Designing a nanobody against a Rap1a immunity protein domain

This site asks a binder to cover greasy side chains without stranding the charged and polar groups between them. It belongs to a Rap1a immunity protein domain-containing protein from the Klebsiella/Raoultella group, and spans helices and loops. All structures and binding changes described here are a model's predictions, not experimental observations.

Target sequence: MLKVMISILLISLPLVSRAEFYNGEELYDYGKSFKNVSKNDIKASTKSDILYSGLFLGYVAANIESFGSAGAQVYCEPNGRLQTYGDVVFMYLSQHPERRVNSAKSLVIEAMQSNYRCTEPPQWLKDEVARGKN

Starting nanobody (VHH): QVQLVESGGGLVQPGGSLRLSCAASGFNISDSDLYWVRQAPGKGPEWLSHMDMVLGYTKYTDSVKGRFTISRDNAKNTLYLQMNSLKPDDTAVYYCVAHDIFKGGEHYWGQGTQVTVSS

Numbering runs sequentially along each chain, not by an antibody scheme. Mutations are always in the binder, and each trial is made from and compared with the best design so far.

Trial 1. The mutations are D to S at position 33 in CDR1 and L to Y at position 55 in CDR2. D33 only grazes the target's Q73, V74 and Q113, while L55 rests on its S114. Predicted binding is weaker, and both are dropped. The variant cannot be placed reliably, so contacts offer no explanation.

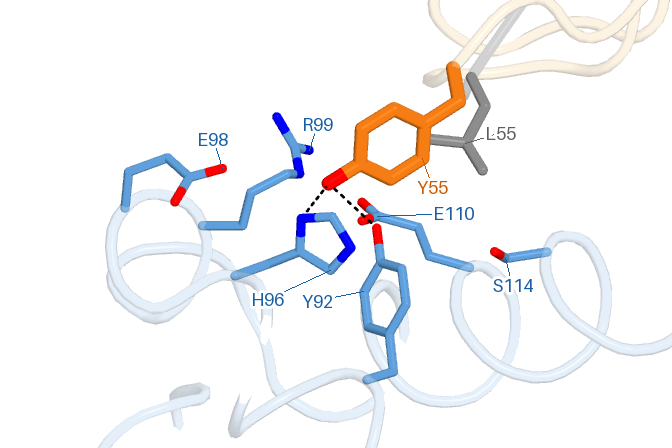
L to Y at position 55 near target E110 and S114, with the old side chain gray, the new one orange and target residues blue. Throughout, dashed lines are the polar contacts of just the one model drawn; the text counts only contacts that most of the models share.

Trial 2. Y changes to R at position 35 in CDR1, where the tyrosine lies against the target's P122, W124 and L125. The mutation is predicted to destabilize the complex and is discarded. The pose is uncertain, but a positive charge is probably costly to bury in this nonpolar patch.

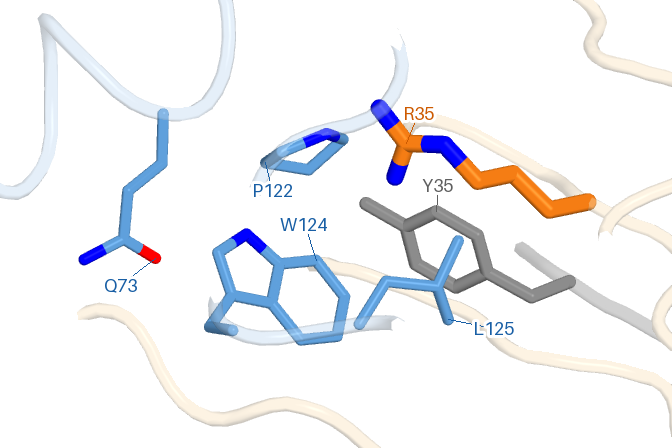
Y to R at position 35, with target P122, W124 and L125.

Trial 3. CDR2 takes M to S at position 53 and V to L at position 54. M53 touches the target's I109, and V54 its E110. Predicted binding is stronger, making this the best design so far. S53 hydrogen-bonds to target Q113, while L54 spreads over S106, I109 and E110. Binder Y57 also takes over from L55 in touching target S114. The longer leucine plausibly keeps I109 covered while serine supplies a polar contact, though their contributions cannot be separated.

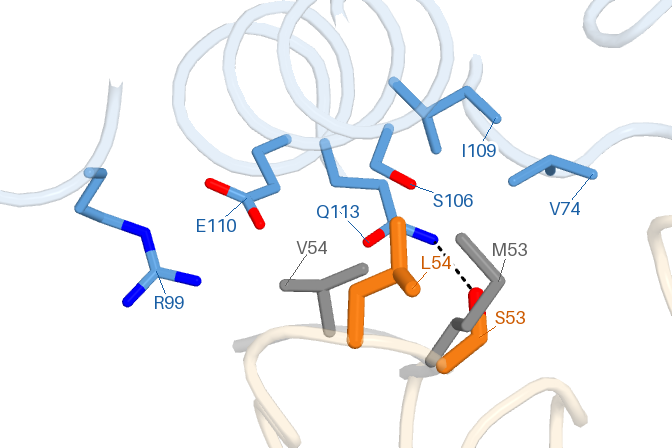
M to S at position 53 and V to L at position 54, with target S106, I109, E110 and Q113.

Trial 4. I becomes F at position 101 in CDR3, replacing a side chain that touches the target's V74. Predicted binding is much weaker, so isoleucine stays. No dependable pose emerges; the rigid ring may be too bulky for this space.

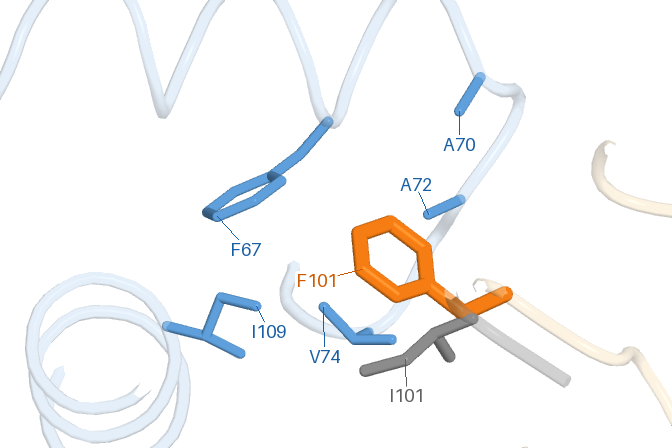
I to F at position 101, with target F67, A72 and V74.

Trial 5. The mutation is L to N at position 54, where leucine covers the target's S106, I109 and E110. It is predicted to destabilize the complex and is not kept. Asparagine only brushes S106 and E110 and leaves I109. Since the two side chains are similar in size, the loss of nonpolar surface is the likely cause.

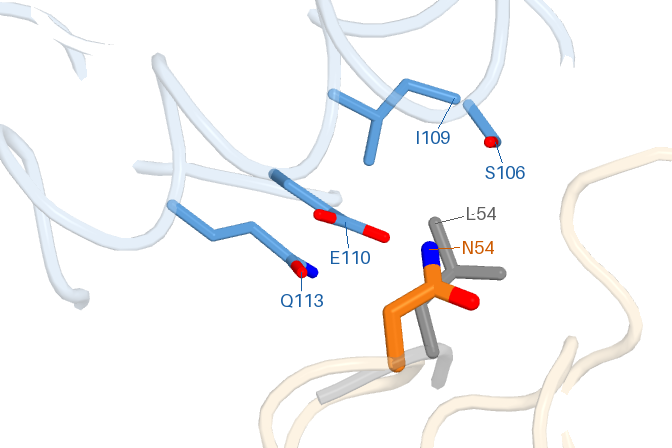
L to N at position 54, with target S106, I109 and E110.

Trial 6. Y to M at position 35 is paired with T to S at position 58 in CDR2. Y35 meets the target's P122, W124 and L125, and the T58 backbone hydrogen-bonds to its R117. The pair gives weaker predicted binding and is set aside. M35 keeps P122 and W124 but misses L125, and S58 has no lasting contact. Either loss could matter.

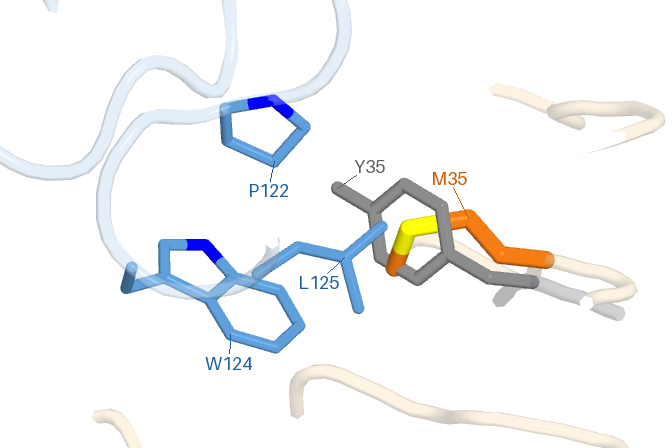
Y to M at position 35, with target P122, W124 and L125.

Trial 7. This variant carries S to G at position 53 and Y to F at position 57, both in CDR2. S53 hydrogen-bonds to the target's Q113, and Y57 lies along its S114 and R117. Predicted binding is weaker, and neither is retained. The pose is unreliable. Each mutation removes a hydroxyl and glycine may loosen the loop, but these explanations are tentative.

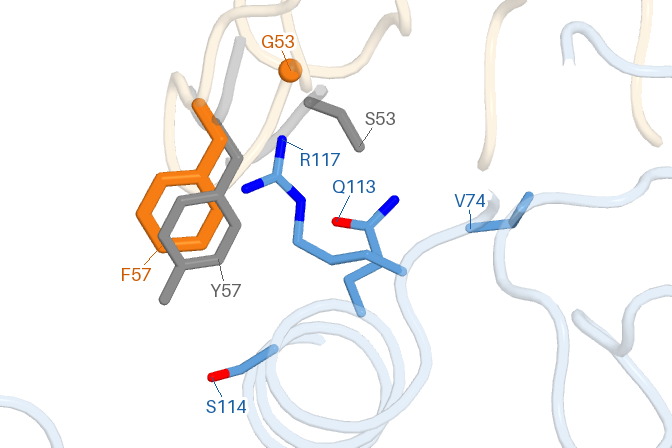
S to G at position 53 and Y to F at position 57, with target Q113, S114 and R117.

Trial 8. Y to H at position 57 accompanies I to F at position 101. The old residues touch the target's S114 and R117, and its V74, respectively. Together the mutations are predicted to destabilize the complex greatly, and both are dropped. There is no trustworthy pose. F101 alone had a large cost in trial 4, so little can be concluded about histidine.

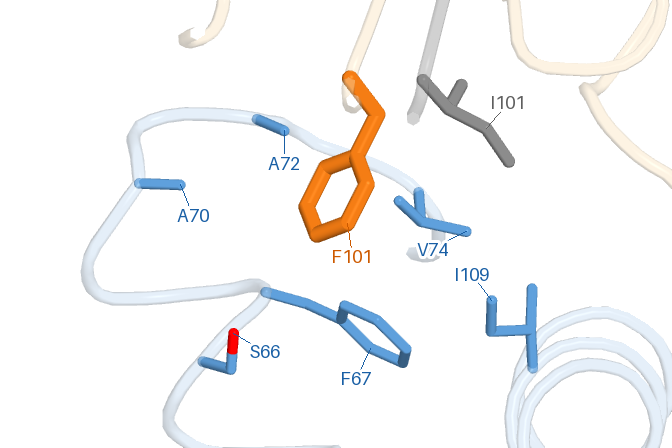
I to F at position 101, with target F67, V74 and I109.

Trial 9. The mutations are L to T at position 55 and Y to G at position 57. L55 now touches the target's E110, and Y57 its S114 and R117. Predicted binding is far weaker, so the best design so far stands. The variant's placement is uncertain, but shrinking both side chains presumably strips away much of CDR2's contact surface.

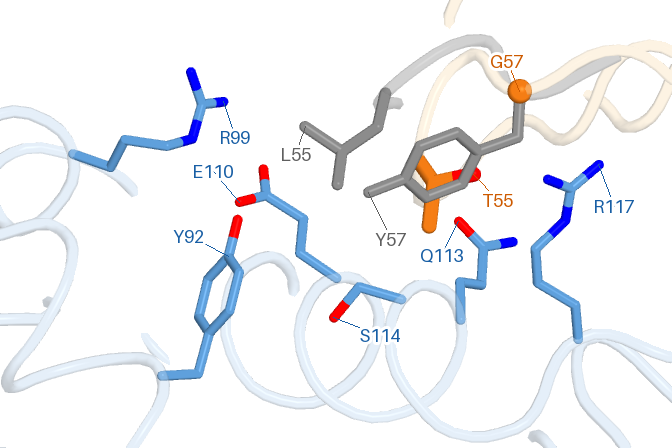
L to T at position 55 and Y to G at position 57, overlaid on the earlier design's pose, with target E110, S114 and R117.

Trial 10. D to E at position 52 in CDR2 comes with G to F at position 105 in CDR3. D52 touches the target's Q113, while G105 has no persistent partner. The pair is predicted to stabilize the complex and is carried forward. E52 forms a salt bridge with target R117, and F105 lies on G71 and A72. Binder K59 trades contact with target T119 for a hydrogen bond to the C118 backbone, and Y57 leaves target S114. The acid's longer reach, the ring's added surface, or both may explain the gain.

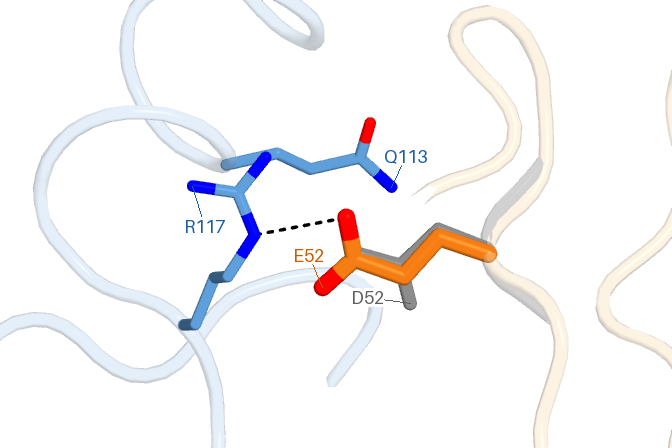
D to E at position 52, with target Q113 and R117.

Trial 11. Y changes to V at position 35, where tyrosine contacts the target's P122, W124 and L125. Predicted binding is stronger, and valine is kept. It touches only L125, but binder V37 now reaches target V129, L55 regains target S114, and the S53 backbone hydrogen-bonds to target Q113. The E52 salt bridge and K59 hydrogen bond disappear. A compact nonpolar residue may let the surfaces settle together better than the longer tyrosine, arginine or methionine does.

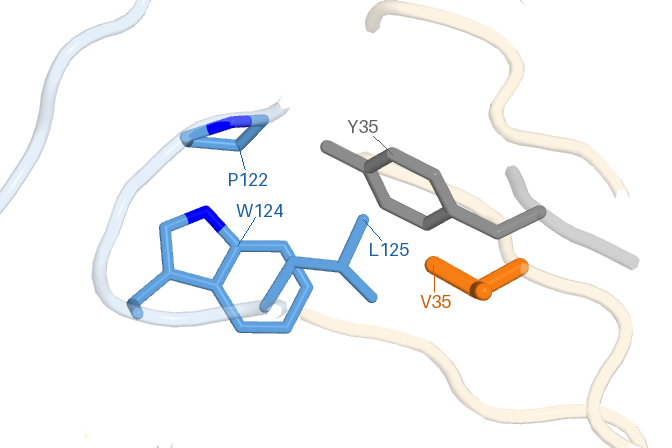
Y to V at position 35, with target P122, W124 and L125.

Trial 12. D to E at position 33 is combined with H to F at position 99 in CDR3. Both old residues touch the target's W124. The combination is predicted to stabilize the complex and becomes the best design so far. E33 contacts target V74 and W124, while F99 spans W124, L125 and E128. Elsewhere, binder W47, F102 and F105 gain target K126, S106 and F67, respectively; I101 leaves target V74, and W109 loses its hydrogen bond to target E128. Fuller nonpolar burial around W124 is a likely reason, though neither mutation is tested alone.

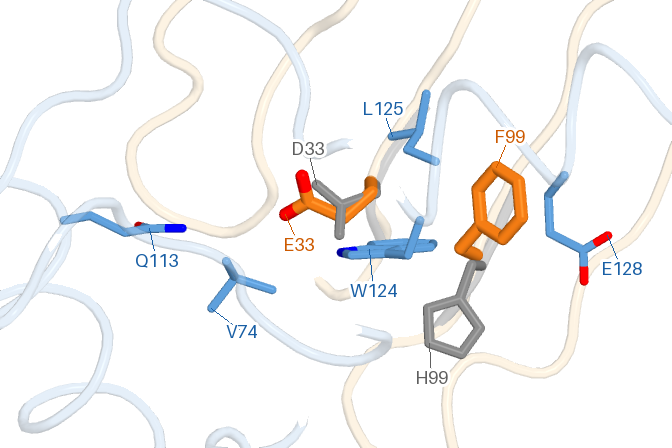
D to E at position 33 and H to F at position 99, with target V74, W124, L125 and E128.

Trial 13. L becomes M at position 55, where leucine touches the target's E110 and S114. Predicted binding is stronger, and the mutation stays. M55 lies against target E110 and Q113 and hydrogen-bonds to Q113 through its backbone, while binder F102 loses target S106. The flexible, unbranched side chain may follow the helix surface more closely.

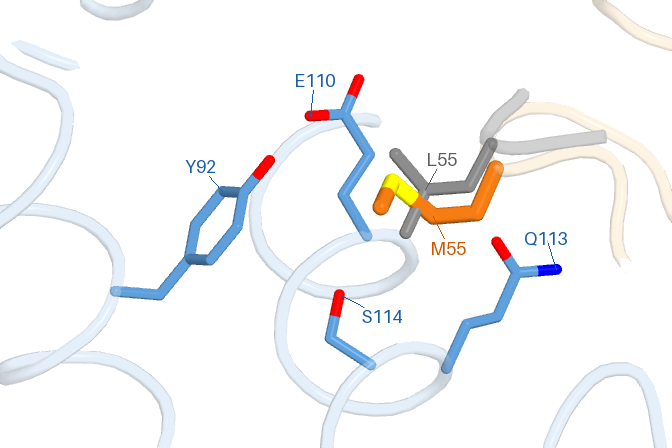
L to M at position 55, with target E110, Q113 and S114.

Trial 14. The mutations are S to Y at position 53 and F to Y at position 105. The S53 backbone hydrogen-bonds to the target's Q113, and F105 nestles among its F67, A72, V74 and W124. Predicted binding is much weaker, and both are discarded. Y53 keeps the backbone bond. Y105 hydrogen-bonds to the target's G71 backbone and still touches W124, but leaves F67, A72 and V74. Binder W47 gains target V129, but F102 loses F67, K105 and I109. The new hydrogen bond seems poor compensation for displacing CDR3, which either tyrosine could cause.

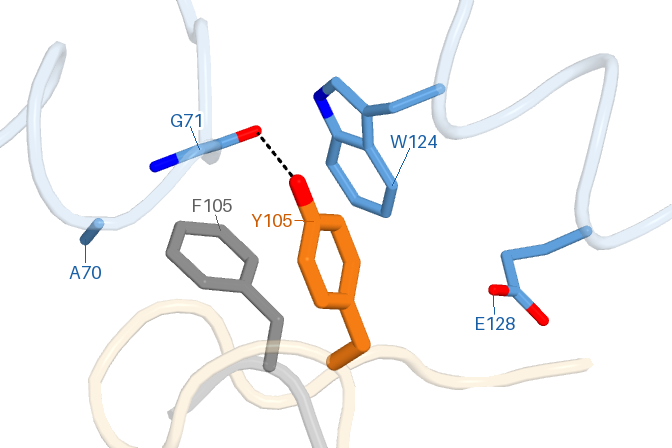
F to Y at position 105, with the old binder overlaid on the new pose and target G71 and W124 shown.

Trial 15. L to F at position 54 is paired with I to V at position 101. L54 covers the target's S106, I109 and E110, and I101 now touches its F67. The pair is predicted to destabilize the complex and is not kept. F54 loses target E110, V101 touches F67 and V74, and binder F105 leaves target F67. Binder E33 gains target V74 and W124, and P45 gains V129. These mixed changes do not clearly explain the result.

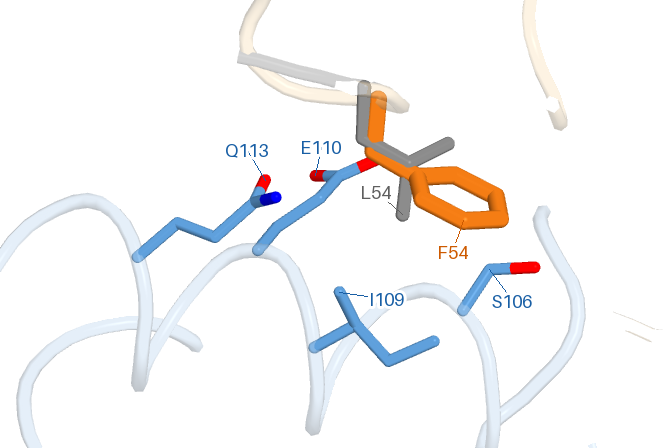
L to F at position 54, with target S106, I109 and E110.

The best design overall comes from trial 13 and carries the mutations of trials 3, 10, 11, 12 and 13. Its predicted binding is far stronger than that of the start, and its modelled interface is confident.

Final sequence: QVQLVESGGGLVQPGGSLRLSCAASGFNISDSELVWVRQAPGKGPEWLSHMESLMGYTKYTDSVKGRFTISRDNAKNTLYLQMNSLKPDDTAVYYCVAFDIFKGFEHYWGQGTQVTVSS

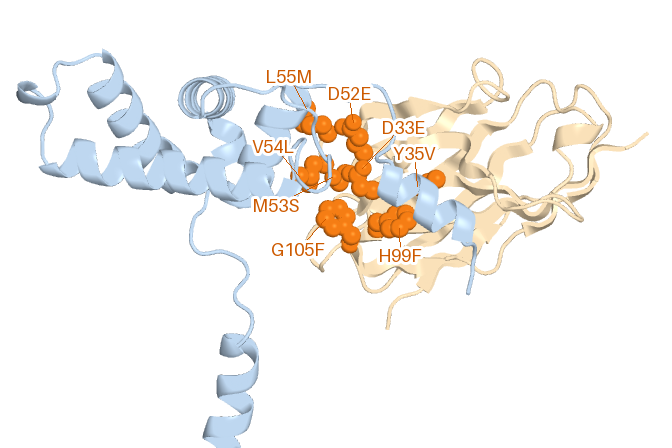
The final complex, with the target pale blue, the binder pale orange and side chains that differ from the start as orange spheres.

The predictions favor well-fitted nonpolar side chains over the target's greasy patches. In CDR3, binder F99 covers target W124 and L125, F105 meets F67, A72, V74 and W124, and I101 and F102 also reach F67, with F102 extending to I109. Position 35 does best with a compact valine against target L125, supported by framework contacts from V37, W47 and W109.

Along the target's S106 to R117 stretch, the predictions favor a small serine at binder position 53, leucine at 54, methionine at 55 and the original tyrosine at 57, with backbone hydrogen bonds to target Q113. The glutamates at 33 and 52 are less well supported, since neither is tested alone or makes a clear contact in the final model.

The clearest things to avoid are arginine at binder position 35, asparagine at 54 and phenylalanine at 101. Paired mutations also caution against shrinking 55 and 57 together, or placing tyrosines at both 53 and 105.